The binding site on this NifU N-terminal domain-containing protein, from the NIF system for FeS cluster assembly, poses a mixed chemical problem. Nonpolar side chains from helices and a loop lie beside a strand with exposed backbone groups, and charged residues border both. A binder has to cover the greasy surface while satisfying the polar groups it takes out of water.

Target sequence: MYSPEVLDHFQAPRNVGEIADADAIGEVGNPISGNNIKLYLKIDDERITDARFRTFGCAASIAASSKLTEIIIGQTLEDAQQIQNDTVAEALGGLPPTKMHCSAMAADGVHTAVENYRKRQGLS

Starting nanobody (VHH) sequence: QLQLVESGGGLVQAGGSMRLSCAASGSIYNYPIGWHRQAPGKQRELVAAILQEIIFIDDSVKGRFTISRDNTKNTVYLQMNSLKVEDTAVYYCARYSPDRKEYEYWGQGTQVTVSS

All structures and outcomes here come from computation, not measurement. Numbering is sequential along each chain and follows no antibody scheme.

In the starting model, the binder's CDR2, from Leu51 to Ile57, runs along the target strand and reaches the neighbouring nonpolar surface. Framework residues Leu46, Asp59 and Lys62 meet target Phe10, Lys99 and Asn35, respectively, and Tyr96 of CDR3 rests on target Gln11. Each mutant is built from and compared with the baseline, meaning the best design so far.

## Pro32Thr

Judged against the starting design, the Pro32Thr mutant's predicted hold on the target is firmer. This CDR1 residue only grazes target Gln11 before and after, so the contacts do not explain the gain. Thr32 is carried into the new baseline.

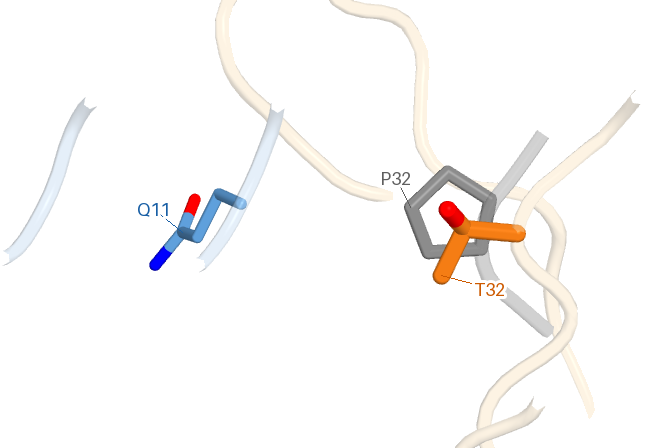
Pro32Thr beside target Gln11, with the old side chain in gray, the new one in orange and the target in blue. Only one of the repeated predictions is pictured each time, with dashes for its possible hydrogen bonds; the discussion ignores those that don't recur across predictions.

## Ile54Met

Ile54Met is predicted to leave the nanobody a poorer binder than the baseline. Ile54 of CDR2 nestles among target Pro13, Val16, Phe53, Thr55 and Ile62, whereas the mutant has no reliable modelled placement. Methionine is also nonpolar, but its longer, flexible chain may suit this pocket less than a compact, branched one. Ile54 stays.

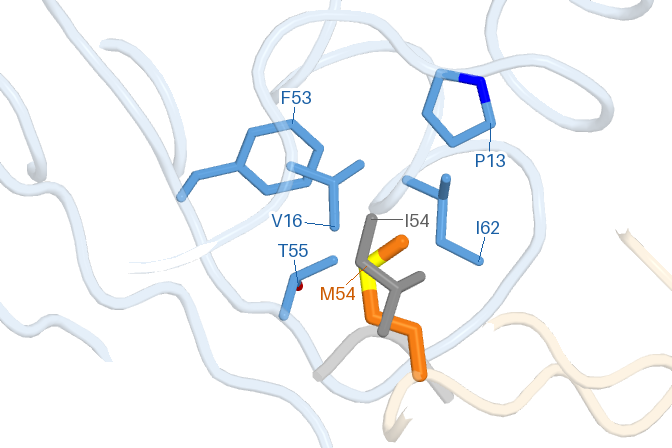
Ile54Met among target Pro13, Val16, Phe53, Thr55 and Ile62.

## Phe56Tyr/Ile57Leu

Modelled binding by Phe56Tyr/Ile57Leu trails that of the baseline. In CDR2, binder Phe56 lies against target Phe10, Cys58, Ala59 and Ile62, while Ile57 touches the target's own Phe56 and makes a backbone hydrogen bond with target Gly57. The mutant's pose is uncertain, and the loss cannot be assigned to either the added hydroxyl or the relocated branch. The pair is dropped.

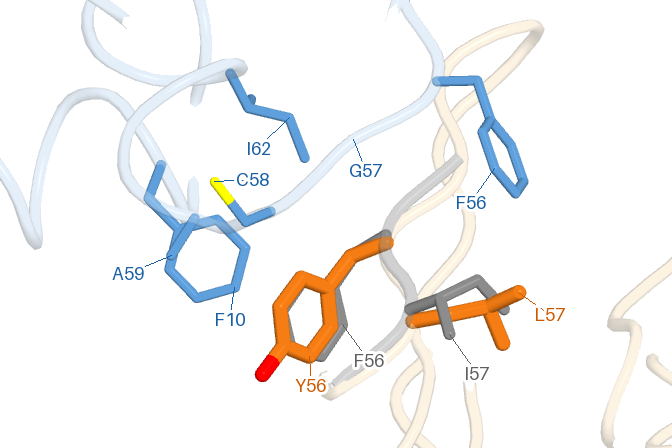
Phe56Tyr/Ile57Leu with target Phe10, Phe56, Gly57, Cys58, Ala59 and Ile62.

## Ile55Val/Tyr96Arg

The Ile55Val/Tyr96Arg mutant's computed hold is far looser than the baseline's. Ile55 of CDR2 pairs its backbone with target Thr55 and Gly57 and leans on target Phe56; Tyr96 of CDR3 both contacts and hydrogen-bonds to target Gln11. No dependable pose emerges for the mutant. Reduced nonpolar coverage, the exchange of a ring for a charge, or both could be responsible, and neither substitution is kept.

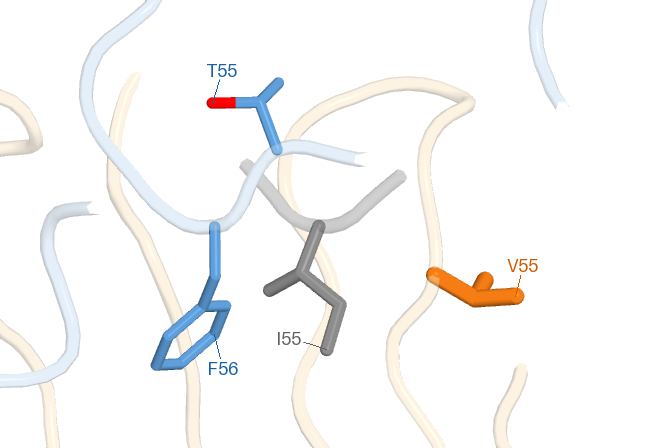
Ile55Val beside target Thr55 and Phe56.

## Ile57Lys

Against the baseline, Ile57Lys is predicted to give a much poorer binder. Lysine could in principle keep the backbone bond to target Gly57, so the likelier cause is a flexible, charged side chain replacing a branched hydrocarbon beside target Phe56. The mutant's geometry is too uncertain to confirm this. Ile57 remains.

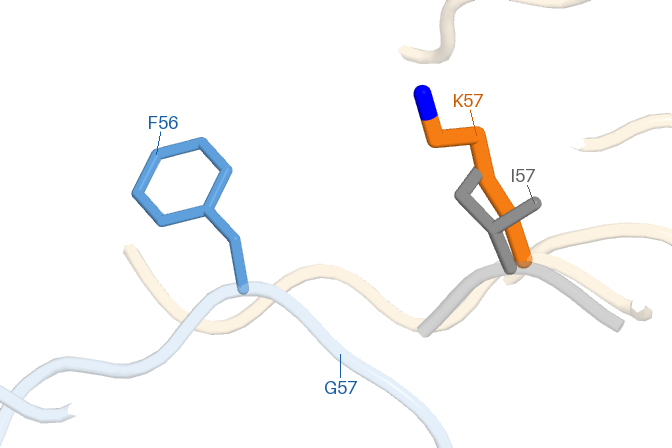
Ile57Lys next to target Phe56 and Gly57.

## Leu51Trp/Ile57Val

Predicted binding by Leu51Trp/Ile57Val falls far behind that of the baseline. These CDR2 positions originally meet target Pro13 and Phe56, respectively, and the mutant cannot be placed with confidence. The bulky indole may crowd the target loop, or valine may cover too little of the aromatic ring, but the effects are not separated. The baseline stands.

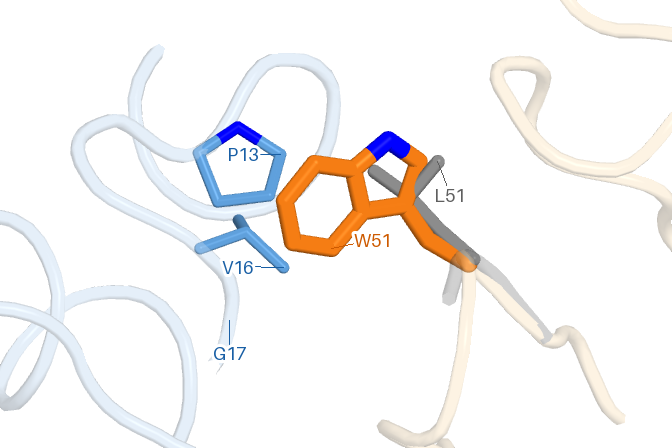
Leu51Trp, laid onto the earlier design's pose, with target Pro13, Val16 and Gly17.

## Ile57Asp/Tyr96Ile

Relative to the baseline, Ile57Asp/Tyr96Ile has a far looser modelled grip. It puts a carboxylate where binder Ile57 meets target Phe56 and removes the ring and hydroxyl that engage target Gln11. Its own contacts are unresolved. A penalty for charge at binder position 57 would agree with Ile57Lys, although the CDR3 change may also contribute. Both are discarded.

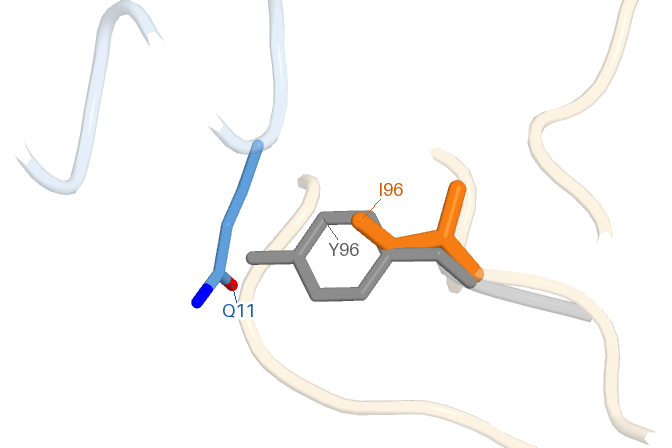
Tyr96Ile, laid onto the earlier design's pose, beside target Gln11.

## Ile55Leu

Ile55Leu is predicted to make the nanobody a better binder than the baseline. Leucine keeps the backbone hydrogen bonds to target Thr55 and Gly57 and still lies against target Phe56. Since the partners are unchanged, the gain may reflect shape: moving the branch one carbon outward could seat the side chain better on the ring. Leu55 joins Thr32 in the baseline.

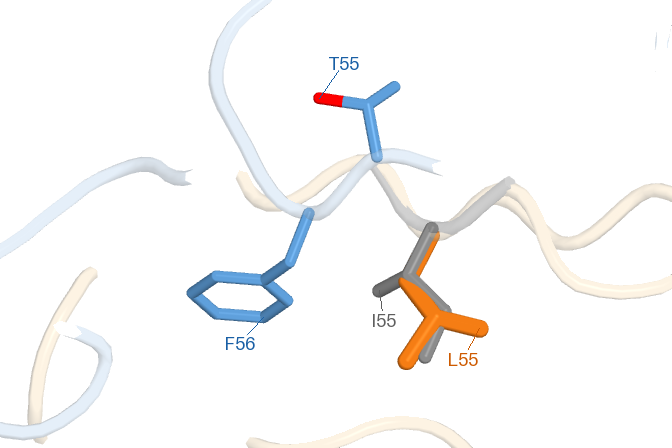
Ile55Leu alongside target Thr55 and Phe56.

## Phe56Met/Tyr103Phe

Computed binding by Phe56Met/Tyr103Phe lags far behind the baseline's. Binder Phe56 occupies the pocket formed by target Phe10, Cys58, Ala59 and Ile62, while Tyr103 of CDR3 has no consistent partner in this baseline. Loss of the ring at position 56 is thus the more plausible cause, though it is not isolated and the mutant has no settled pose. Neither change is retained.

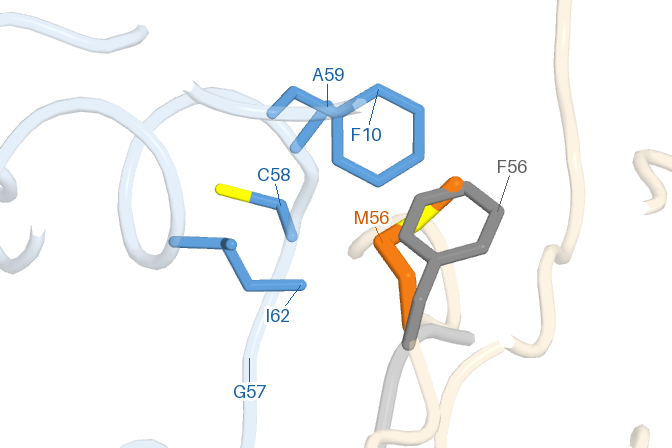
Phe56Met with target Phe10, Gly57, Cys58, Ala59 and Ile62.

## Gln52Val/Phe56Val

The Gln52Val/Phe56Val mutant is expected to hold the target far more loosely than the baseline does. Gln52 of CDR2 normally touches target Val16, and valine at binder position 56 is probably too short to span the pocket between target Phe10 and Ile62. With paired changes and no trustworthy pose, their shares remain unknown. The baseline is unchanged.

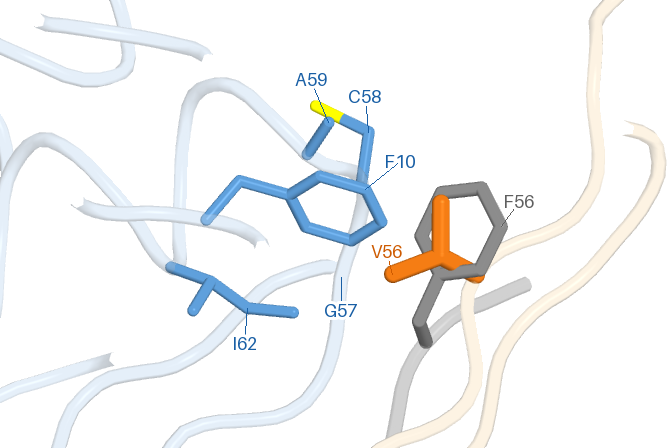
Phe56Val facing target Phe10, Gly57, Cys58, Ala59 and Ile62.

## Leu55Met/Phe56His

Leu55Met/Phe56His is predicted to yield a much poorer binder than the baseline. Met55 merely brushes target Gly57, without leucine's backbone pairing, and His56 keeps only target Phe10 from the pocket. The nanobody shifts, separating its Ile54 from target Pro13 and its Ile57 from target Phe56 and Gly57.

Binder Thr32 gains a hydrogen bond to the backbone of target Gln11, and Tyr96 and Pro98 reach target Ala12, but these additions apparently cannot replace the strand pairing. The mutant is set aside.

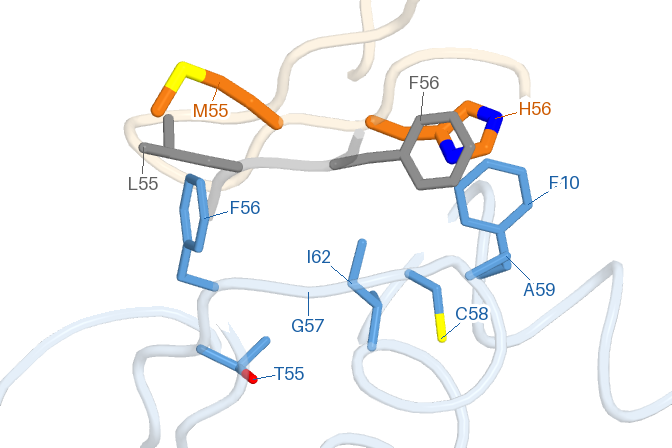
Leu55Met/Phe56His with target Phe10, Ile62 and the stretch from Thr55 to Ala59.

## Ile54Val/Phe56Tyr

Modelled binding by Ile54Val/Phe56Tyr surpasses that of the baseline. Val54 gives up target Pro13 but keeps Val16, Phe53, Thr55 and Ile62, and Tyr56 has the same partners as phenylalanine. Binder Ile57 loses its backbone bond to target Gly57. Elsewhere, Thr32 hydrogen-bonds to the backbone of target Gln11, Tyr103 also bonds to that residue, and Pro98 meets target Ala12.

The pair preserves a branched residue and a six-membered ring, though neither substitution can be credited alone. Tyrosine's acceptability here suggests that Ile57Leu contributes to the Phe56Tyr/Ile57Leu loss, or that tyrosine needs the smaller Val54 nearby. Val54 and Tyr56 enter the baseline.

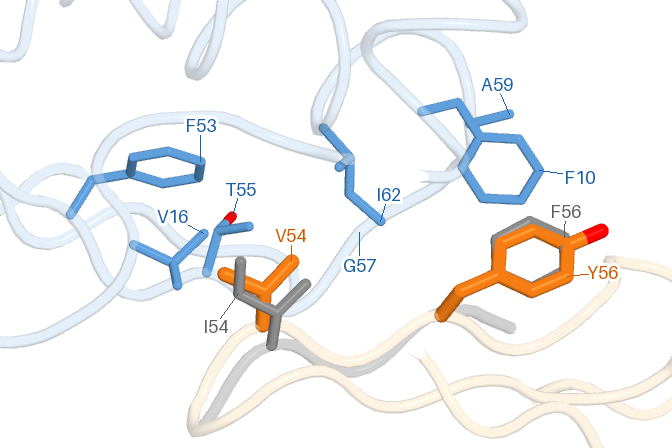
Ile54Val/Phe56Tyr among target Phe10, Val16, Phe53, Thr55, Gly57, Ala59 and Ile62.

## Tyr56Thr

Judged against the baseline, the Tyr56Thr mutant's predicted hold is far looser. Tyrosine reaches target Phe10, Cys58, Ala59 and Ile62, whereas the mutant finds no well-defined position. Threonine offers a hydroxyl but little nonpolar surface, which points to the ring as the important feature. Tyr56 is kept.

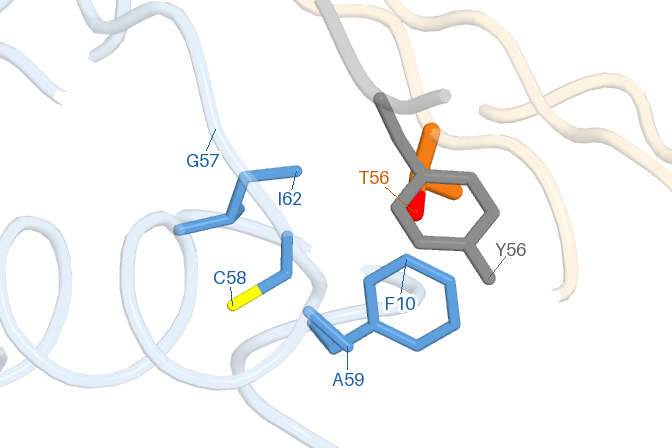
Tyr56Thr with target Phe10, Gly57, Cys58, Ala59 and Ile62.

## Leu55Thr

Leu55Thr is predicted to leave the nanobody a far poorer binder than the baseline. Leucine's hydrogen bonds to target Thr55 and Gly57 use only backbone atoms, yet changing the side chain leaves the pose in doubt. A smaller, polar residue probably covers target Phe56 poorly and may shield those bonds less from water. Leu55 stays.

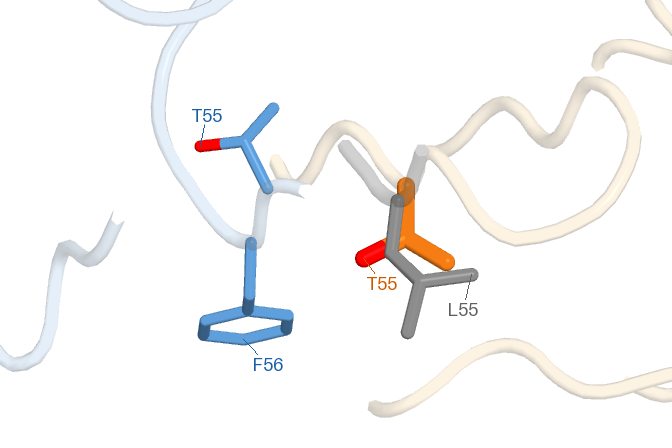
Leu55Thr beside target Thr55 and Phe56.

## Tyr96Arg

Expected binding by Tyr96Arg trails the baseline's by a wide margin. Binder Tyr96 rests against target Gln11, and a flexible cation may be a poor replacement for that flat surface, although the mutant's contacts cannot be established. This substitution is damaging by itself, so Ile55Val/Tyr96Arg says little about valine at position 55. Tyr96 remains.

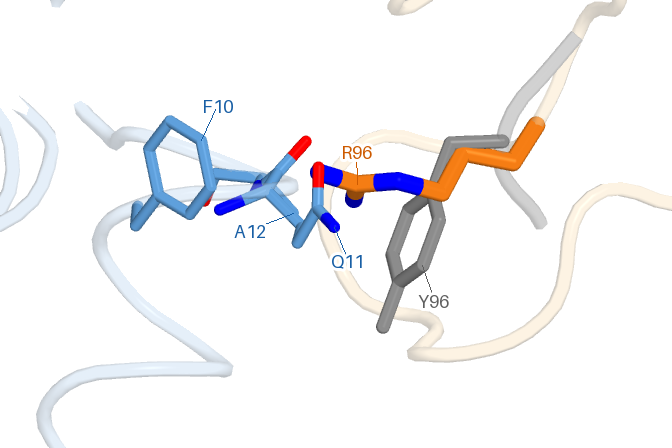
Tyr96Arg, laid onto the earlier design's pose, near target Phe10, Gln11 and Ala12.

## Thr32Ala/Leu55Thr

The computed grip of Thr32Ala/Leu55Thr is much looser than the baseline's. Ala32 touches target Gln11 but lacks threonine's hydrogen bond, and Thr55 leaves the strand pairing to skim target Phe10 and Ala59. In the displaced pose, binder Leu51 and Val54 reach target Phe10, and Val54 also meets Cys58. Binder Leu46 loses Phe10, while Leu51 and Gln52 lose target Val16. Given its effect alone, Leu55Thr could account for the decline. Neither substitution is adopted.

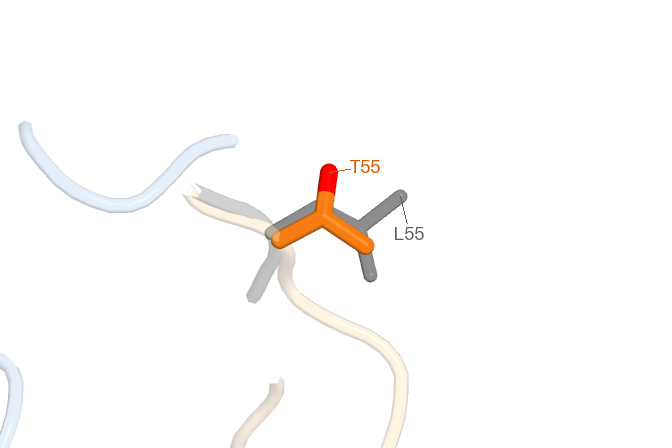
Leu55Thr, with the old binder laid onto the new pose and no target residue close enough to be drawn.

## Tyr56Gln

Against the baseline, Tyr56Gln is predicted to produce a far poorer binder. It replaces the ring between target Phe10 and Ile62 with a polar amide, and no convincing complex results. Glutamine reaches farther than threonine, so length alone seems insufficient in this largely nonpolar pocket. The baseline keeps Tyr56.

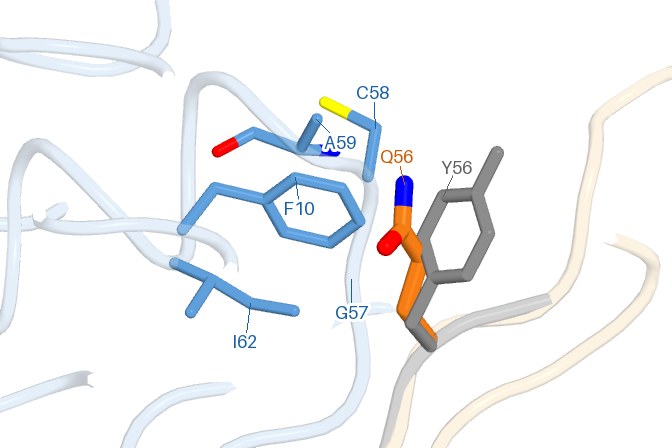
Tyr56Gln, laid onto the earlier design's pose, with target Phe10, Gly57, Cys58, Ala59 and Ile62.

## Glu53Asp/Tyr56Gln

Modelled binding by Glu53Asp/Tyr56Gln falls far short of the baseline's. Glu53 of CDR2 lies along target Arg54, forms a salt bridge with it, and pairs its backbone with target Thr55. Aspartate keeps the charge on a shorter chain, but the mutant's placement is unreliable. Because Tyr56Gln alone causes a large loss, the effect of aspartate is unclear. Both are dropped.

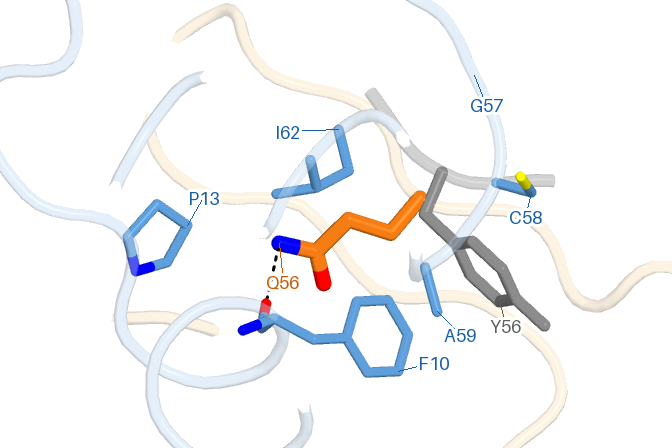
Tyr56Gln with target Phe10, Pro13, Gly57, Cys58, Ala59 and Ile62.

## Glu53His/Tyr56Phe

Judged against the baseline, the Glu53His/Tyr56Phe mutant's predicted hold is far firmer. His53 forgoes the salt bridge but still lies along target Arg54 and keeps the backbone bond to Thr55. Binder Phe56 retains tyrosine's pocket partners, and framework Lys62 gains contact with target Phe56.

The salt bridge is evidently dispensable in this setting. Histidine may offer arginine a favorable flat surface, and removing the hydroxyl may make the neighbouring pocket's ring easier to bury, but neither effect is isolated. Both substitutions are carried forward.

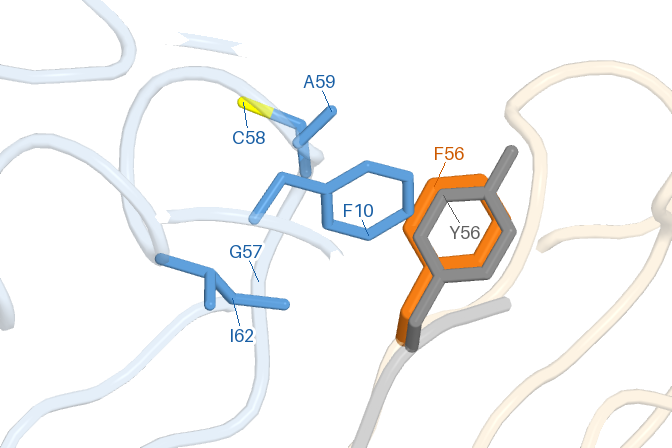
Tyr56Phe among target Phe10, Gly57, Cys58, Ala59 and Ile62.

## What the target favors

The best design overall is Pro32Thr/Glu53His/Ile54Val/Ile55Leu, with position 56 back at its original phenylalanine. Its interface is modelled with confidence, and its predicted binding is far better than that of the start.

Final sequence: QLQLVESGGGLVQAGGSMRLSCAASGSIYNYTIGWHRQAPGKQRELVAAILQHVLFIDDSVKGRFTISRDNTKNTVYLQMNSLKVEDTAVYYCARYSPDRKEYEYWGQGTQVTVSS

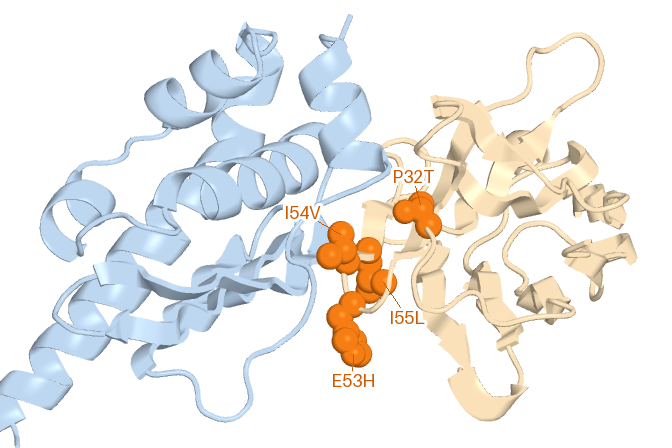
The whole final complex, with the target in pale blue, the binder in pale orange and the side chains that differ from the start as orange spheres.

The predictions favor an interface carried by CDR2, with the backbone at binder positions 53 and 55 paired to the target strand and nonpolar side chains covering the adjacent surface. Position 55 does best with leucine against target Phe56. Position 56 calls for a six-membered aromatic ring among target Phe10, Cys58, Ala59 and Ile62: phenylalanine in the best design, or tyrosine in combination with Val54. Position 54 suits compact, branched valine or isoleucine, and position 57 is best left as isoleucine. Position 53 need not be acidic, since histidine serves well alongside binder Phe56.

Around this core, the favored design engages target Gln11 through Thr32, Tyr96 and Tyr103, and covers target Phe10, Pro13 and Val16 with Leu46, Leu51 and Gln52. Its salt bridges join binder Asp59 to target Lys99 and binder Lys101 to target Asp8.

The predictions argue against small or polar replacements for the ring at binder position 56, threonine at 55, methionine at 54, charge at 57 and arginine at 96. They also disfavor changes that pull position 55 off the target strand, even when new contacts form elsewhere.